Interviewer: The target is a Mop domain-containing protein: MSQVPDASGVQIGAAAQALGVSVDTLRRWERDGRITFDRVGNRRSLPAAELARLLRERGTNTRSSARNRLTGVVVAVQRDGVMAQVDLACGPFRIVSLMSREAVDELDLKPGDTATASVKATTVVVERSG

The starting antibody Fv, numbered sequentially along each chain, is: VH: QVQLQESGPGLVKPSETLSLTCTVSGFSISSYYWHWVRQAPGKGLEWLGVILTYGDTSYNTPFTSRLTISVDTSKNQFSLKLSSVTAADTAVYYCARDLVMAFDHWGQGTLVTVSS VL: EIVLTQSPDFQSVTPKEKVTITCRASQSVGKVLHWYQQKPDQSPKLLIKHAKYLESGIPSRFSGSGSGTDFTLTINSLEAEDAATYYCQQSSIDYTTFGQGTKLEIK

Here is the predicted structure of the unmutated complex.
Amino acid sequence: MSQVPDASGVQIGAAAQALGVSVDTLRRWERDGRITFDRVGNRRSLPAAELARLLRERGTNTRSSARNRLTGVVVAVQRDGVMAQVDLACGPFRIVSLMSREAVDELDLKPGDTATASVKATTVVVERSG
Amino acid sequence: QVQLQESGPGLVKPSETLSLTCTVSGFSISSYYWHWVRQAPGKGLEWLGVILTYGDTSYNTPFTSRLTISVDTSKNQFSLKLSSVTAADTAVYYCARDLVMAFDHWGQGTLVTVSS
Amino acid sequence: EIVLTQSPDFQSVTPKEKVTITCRASQSVGKVLHWYQQKPDQSPKLLIKHAKYLESGIPSRFSGSGSGTDFTLTINSLEAEDAATYYCQQSSIDYTTFGQGTKLEIK
């Protein structure tokens, strides 16, 4: 039987998915001293308290009152004269935002950046699958 | 200046595969999303599908079993294959660029006739 | 499925008149609705994007308005060259539909 006690930590792949960043990003953060991994066997493990802290910090970085927050990686930014389109990869989902050109320019978003989509509950549509 | 040009056979036999290519000049095909749209003679515009920057595709529901859209970045081209065609697939086929959800550039269109 | 219904299907018009074409969506599309002009044997040409923004090079006699489910294309002083078929389009990146078209002819 091979069970990993998880009360104390999260493996780097799972932590990256939960935080909406790449594993390489987490490795850079460790190198920069922004986070510290424990070692459990031969694997990096992010303490659960540390993951919870990082999730809270990312959740409070916006001024939005939206309840649905989806952190991901910017995969495309397109602009025309007045509008811009930002595509995020949020886990298995692609999230698309249509914004003013000025707003995207002020955020200085580029492919590869981490960003969070915020959606008000009142604008989410639910349909039966299938 | 951005230009799109459709190419391929103008006549296809029933039950065979319709195959078209859109050649893009003026921009890298990897920077935008690309659509196929068709128009039967005397009829309106019908969206077929899209290929995204990373090769993902989305197809209009009636075509999901017959349509394949692909990209060749080395030739700056994207392509359409529609299998098992019938006379109902006779149409002018257009490729188009998606810029912030609007189709701002269209090819000239190519007529494909499905006939014995 | 989002169905766009244009009105009218056909209109015979006199130069200098104001022409109004409507597009009604079966569910809200916000402001992501575009208008195209298609002359015989030509490709569609983008006129209005995102309900109201005039595409570069399009004459100012064209304007658009609306949001949600009800949209309008207006030609304030019709010119003979405006005889064409007009289509509305709703779009998200991975799903788009067109209205059935409105044909304008010169009397």

Designer: All structures and binding outcomes here are computed predictions, not measurements.

Interviewer: Is binding enhanced by heavy-chain D56Y/M101R?

Designer: Yes, predicted binding is enhanced, and this variant becomes the incumbent. The start has no reliable placement on the target. Now heavy-chain Tyr56 in CDR-H2 rests against target Arg94, and heavy-chain Arg101 in CDR-H3 against target Leu98. Either edit could be responsible.

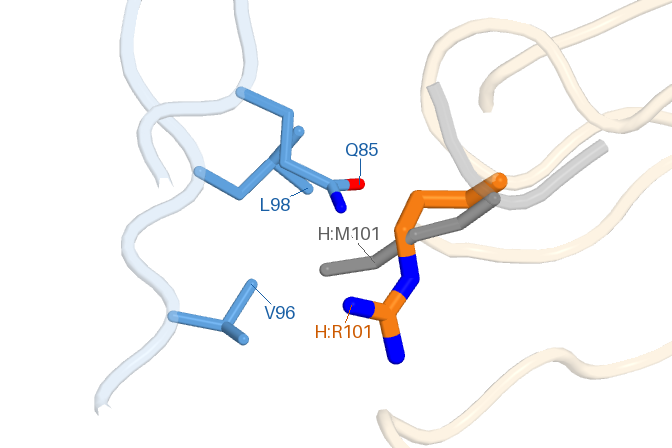
Heavy-chain M101R near target Gln85, Val96 and Leu98, with the old side chain gray, the new orange and the target blue. Each close-up shows one of several predicted models, with close polar atoms joined by dashes; the text counts only contacts that most of the models share.

Interviewer: True or false: the light-chain K49L/Y53H variant and the incumbent bind about equally?

Designer: False; the variant is predicted to bind worse. At framework position 49, leucine still touches target Asp80 but loses lysine's salt bridge, the likely cost. Histidine in CDR-L2 keeps tyrosine's contact with target Val82.

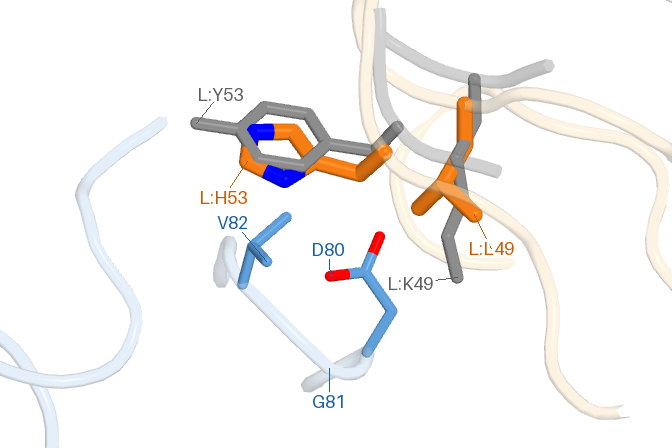
Light-chain K49L/Y53H near target Asp80, Gly81 and Val82.

Interviewer: Does the heavy-chain L52V/D98A variant bind less well than the incumbent?

Designer: No, it is predicted to bind better, and both edits stay. Valine gives up leucine's contact with target Arg94, while position 98 still only grazes target Gln78. However, heavy-chain Tyr33 and Tyr54 gain hydrogen bonds to target Gln85 and Asp87 respectively, so the smaller residues may let their neighbours settle.

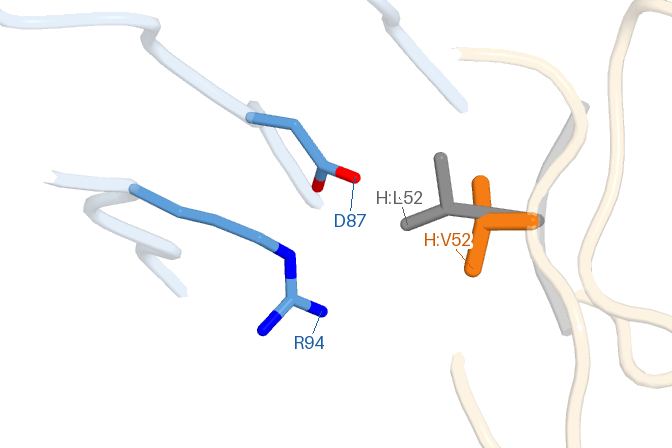
Heavy-chain L52V near target Asp87 and Arg94.

Interviewer: Does the heavy-chain S31A/Y54N variant bind more tightly?

Designer: No, far less tightly in the prediction. Heavy-chain Tyr54 lies against target Val75, Ala76, Asp87 and Arg94, hydrogen-bonding to the last two. Asparagine, probably too short, holds none of them. Light-chain His50 also loses its hydrogen bond to target Asp80, while heavy-chain position 31 stays marginal.

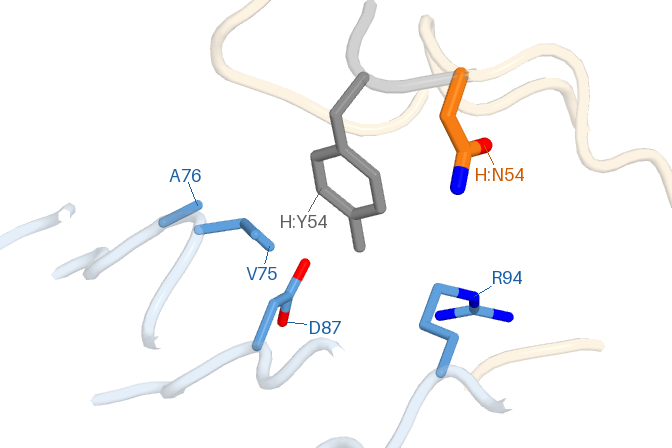
Heavy-chain Y54N near target Val75, Ala76, Asp87 and Arg94.

Interviewer: Could heavy-chain Y33N/R101F with light-chain Y53R cost the binder some grip?

Designer: Yes, the modelled grip loosens greatly. Heavy-chain Tyr33 in CDR-H1 hydrogen-bonds to target Gln85, Asp87 and Arg94, whereas asparagine bonds only to target Gln78. Phenylalanine trades arginine's hydrogen bond to target Gln85 for packing, and light-chain position 53 still meets target Val82. The broken polar network is the likeliest cause.

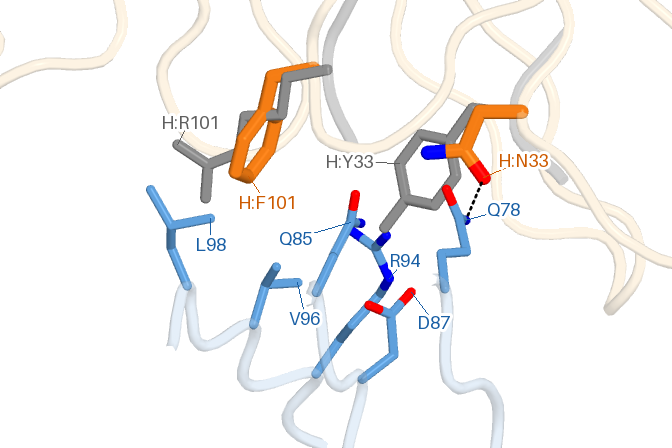
Heavy-chain Y33N/R101F near target Gln78, Gln85, Asp87, Arg94 and Leu98.

Interviewer: How would you describe the impact of heavy-chain Y33T/Y56D?

Designer: Negative, the prediction suggests. Threonine loses the tyrosine's hydrogen bonds and merely brushes target Gln78. Aspartate, despite its opposite charge, hardly reaches target Arg94, where the ring it replaces sits snugly. Heavy-chain Tyr54 also stops packing against target Asp87.

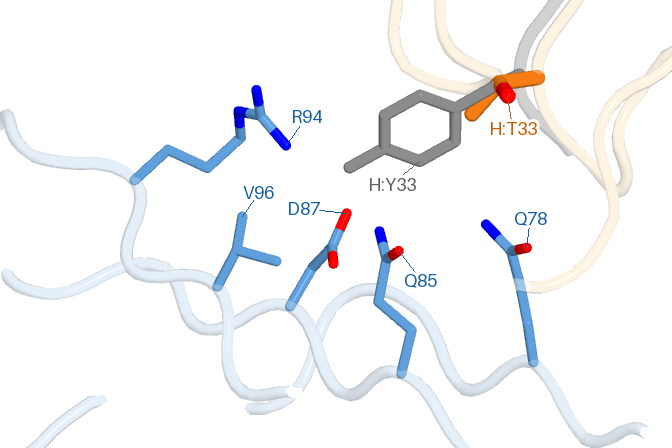
Heavy-chain Y33T near target Gln78, Gln85, Asp87 and Arg94.

Interviewer: Is binding enhanced by heavy-chain Y54D/A98G?

Designer: No, predicted binding is greatly diminished. Aspartate forms a salt bridge with target Arg94, and glycine adds a backbone hydrogen bond to target Gln78. Apparently these cannot replace the tyrosine's broad packing and hydrogen bonds, and glycine may also loosen CDR-H3.

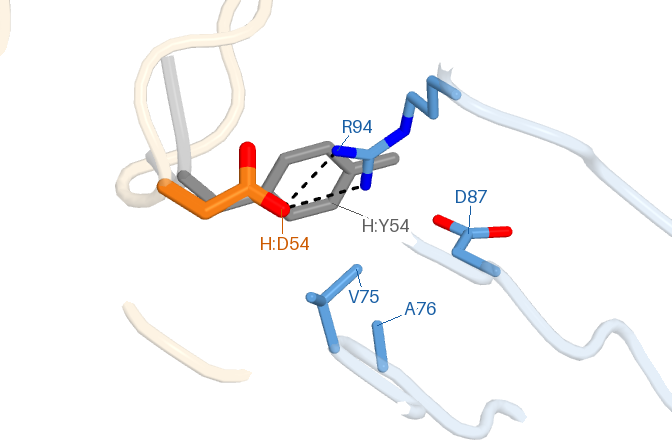
Heavy-chain Y54D near target Val75, Ala76, Asp87 and Arg94.

Interviewer: True or false: heavy-chain Y56M with light-chain Y53E binds about as well as the incumbent?

Designer: False; it is expected to bind worse. Methionine only skims target Arg94, losing the ring's packing. Glutamate swaps packing against target Val82 for a hydrogen bond to its backbone and contact with target Gly81, but brings negative charge near target Asp80. Either edit could hurt.

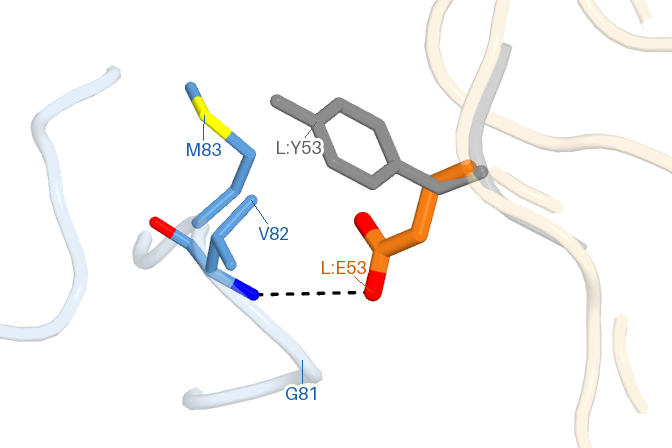
Light-chain Y53E near target Gly81, Val82 and Met83.

Interviewer: Does the heavy-chain S31I/V100L variant bind less well?

Designer: Yes, less well, as modelled. Heavy-chain Val100 nestles among target Gln78, Arg79, Asp80, Met83 and Ala84. Leucine keeps the backbone hydrogen bond to target Gln78 but exchanges target Arg79 for Gln85. Heavy-chain Tyr33 and light-chain His50 lose hydrogen bonds to target Gln85 and Asp80 respectively, perhaps through crowding. Isoleucine, like serine, makes only glancing contact.

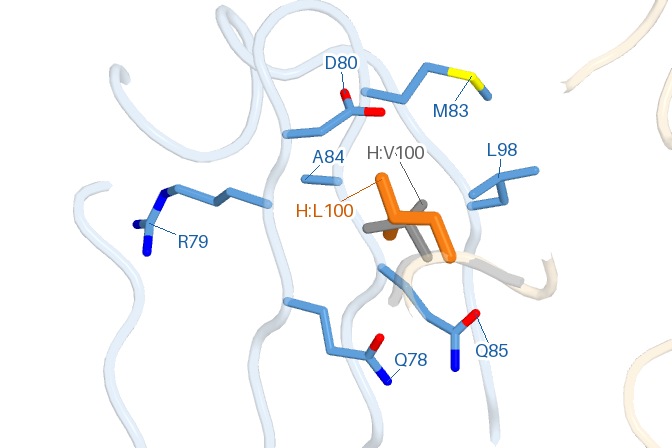
Heavy-chain V100L near target Gln78, Arg79, Asp80, Met83, Ala84 and Gln85.

Interviewer: Does heavy-chain S31G/Y32N with light-chain S91N bind more tightly?

Designer: Yes, more tightly by prediction, and all three edits join the incumbent. Heavy-chain Asn32 hydrogen-bonds to target Gln78, where tyrosine only packs, and the backbone of heavy-chain Ala98 now bonds there too. That may outweigh light-chain Ile93 leaving target Val96 and heavy-chain Arg101 approaching the like-charged target Arg94. Heavy-chain Gly31 scarcely touches the target and light-chain Asn91 makes no lasting contact, though either could help indirectly.

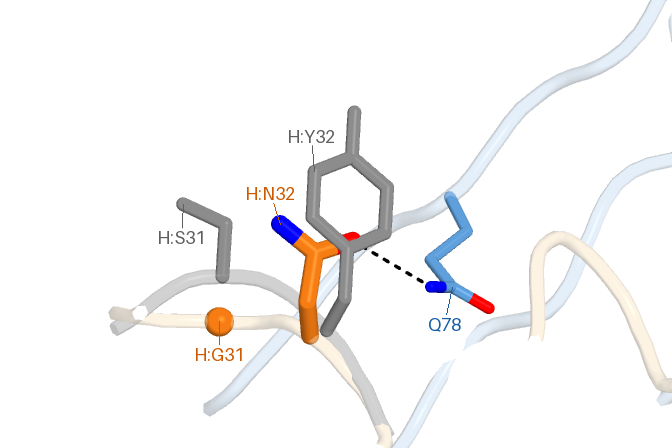
Heavy-chain S31G/Y32N near target Gln78.

Interviewer: Could heavy-chain N32Q/A98Y/V100Y cost some grip?

Designer: Yes, the predicted grip loosens sharply. All three positions hydrogen-bond to target Gln78 in the incumbent. Two added rings may overcrowd CDR-H3, but the variant has no dependable bound arrangement, so contacts cannot confirm that.

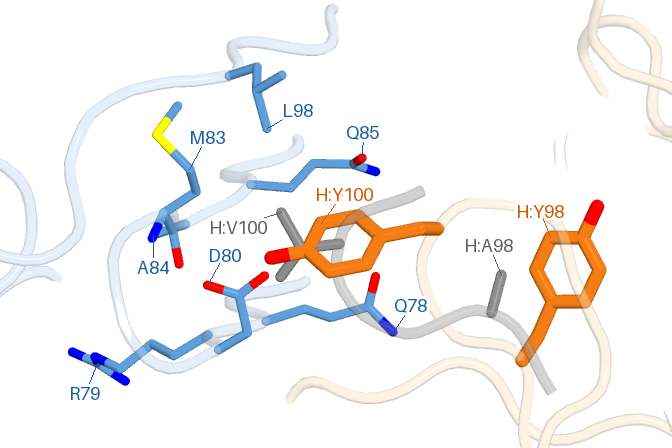
Heavy-chain A98Y/V100Y near target Gln78, Asp80, Met83 and Gln85.

Interviewer: What is the impact of heavy-chain I29V/Y56R?

Designer: Strongly negative, according to the prediction. Arginine replaces ring packing with a positive charge beside target Arg94, probably repelling it. Heavy-chain Tyr33 and Tyr54 lose hydrogen bonds to target Gln85 and Arg94 respectively, although light-chain Ile93 regains target Val96. Heavy-chain position 29 has no stable target contact either way.

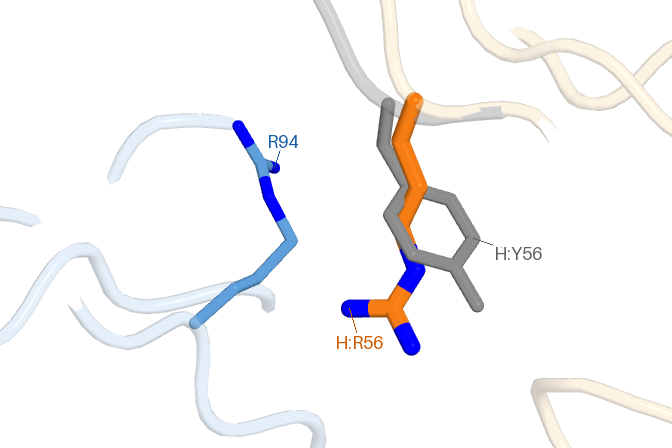
Heavy-chain Y56R near target Arg94.

Interviewer: Is binding enhanced by heavy-chain Y56K/R101L?

Designer: No, computed binding is diminished. Leucine keeps contact with target Leu98 and removes a positive charge near target Arg94, but lysine, unlike tyrosine, hardly meets that arginine. Heavy-chain Asn32, Tyr33 and Tyr54 all lose hydrogen bonding, which gains such as a backbone bond from heavy-chain Gly31 to target Gln78 seem unable to offset.

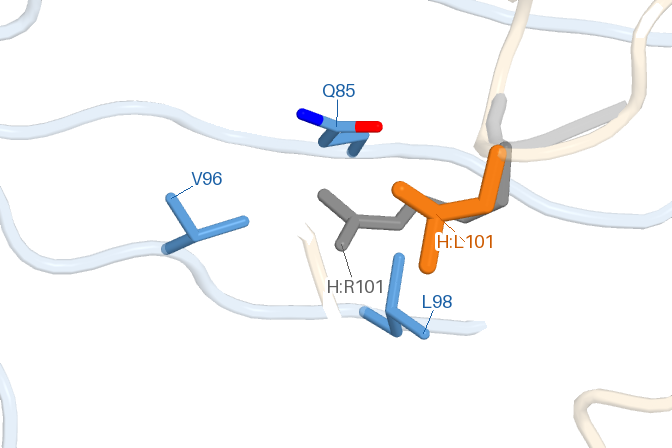
Heavy-chain R101L near target Gln85, Val96 and Leu98.

Interviewer: True or false: the heavy-chain A98Q/R101F variant and the incumbent bind about equally?

Designer: False; the variant is predicted to bind worse. Glutamine keeps the backbone bond to target Gln78, both new residues hydrogen-bond to target Gln85, and phenylalanine covers target Gln85 and Val96 as well as Leu98. These richer contacts do not explain the result.

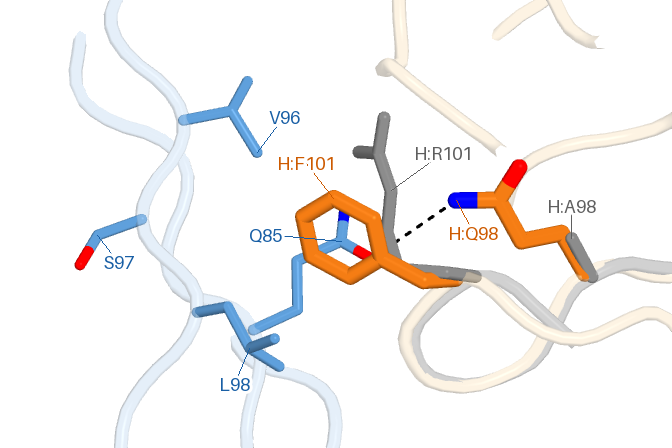
Heavy-chain A98Q/R101F near target Gln85, Val96, Ser97 and Leu98.

Interviewer: Which design comes out best overall?

Designer: The one carrying heavy-chain S31G/Y32N/L52V/D56Y/D98A/M101R and light-chain S91N. It has a confidently modelled interface and is predicted to bind far better than the start.

Its sequence is: VH: QVQLQESGPGLVKPSETLSLTCTVSGFSISGNYWHWVRQAPGKGLEWLGVIVTYGYTSYNTPFTSRLTISVDTSKNQFSLKLSSVTAADTAVYYCARALVRAFDHWGQGTLVTVSS VL: EIVLTQSPDFQSVTPKEKVTITCRASQSVGKVLHWYQQKPDQSPKLLIKHAKYLESGIPSRFSGSGSGTDFTLTINSLEAEDAATYYCQQNSIDYTTFGQGTKLEIK

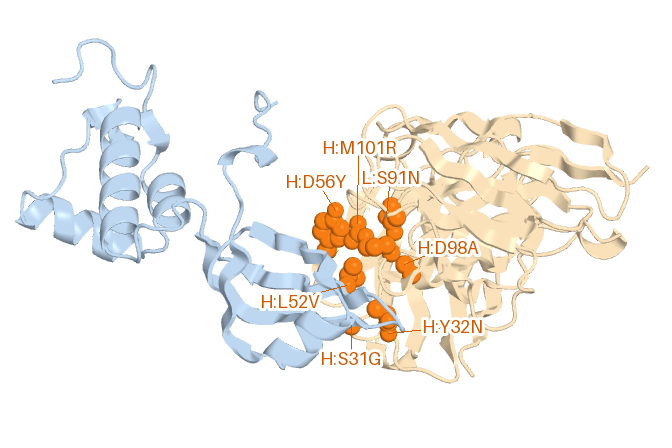
The final complex, with the target pale blue, the binder pale orange and side chains that differ from the start as orange spheres.

Interviewer: What does this target want from a binder?

Designer: The predictions favor tyrosines at heavy-chain 33, 54 and 56, combining packing and hydrogen bonds around target Gln85, Asp87 and Arg94. They favor surrounding target Gln78 with hydrogen bonds from heavy-chain Asn32 and the backbones of compact heavy-chain Ala98 and Val100. Heavy-chain Arg101 covers target Leu98, and no variant replacing it does better. Light-chain Lys49 and His50 supply polar partners for target Asp80, light-chain Tyr53 covers target Val82, and light-chain Asp94 forms a salt bridge with target Arg94.

Because the edits come in groups, these individual preferences are inferences. Still, the predictions argue against replacing those tyrosines with small or charged residues, adding bulk at heavy-chain 98 or 100, or removing the positive charge beside target Asp80.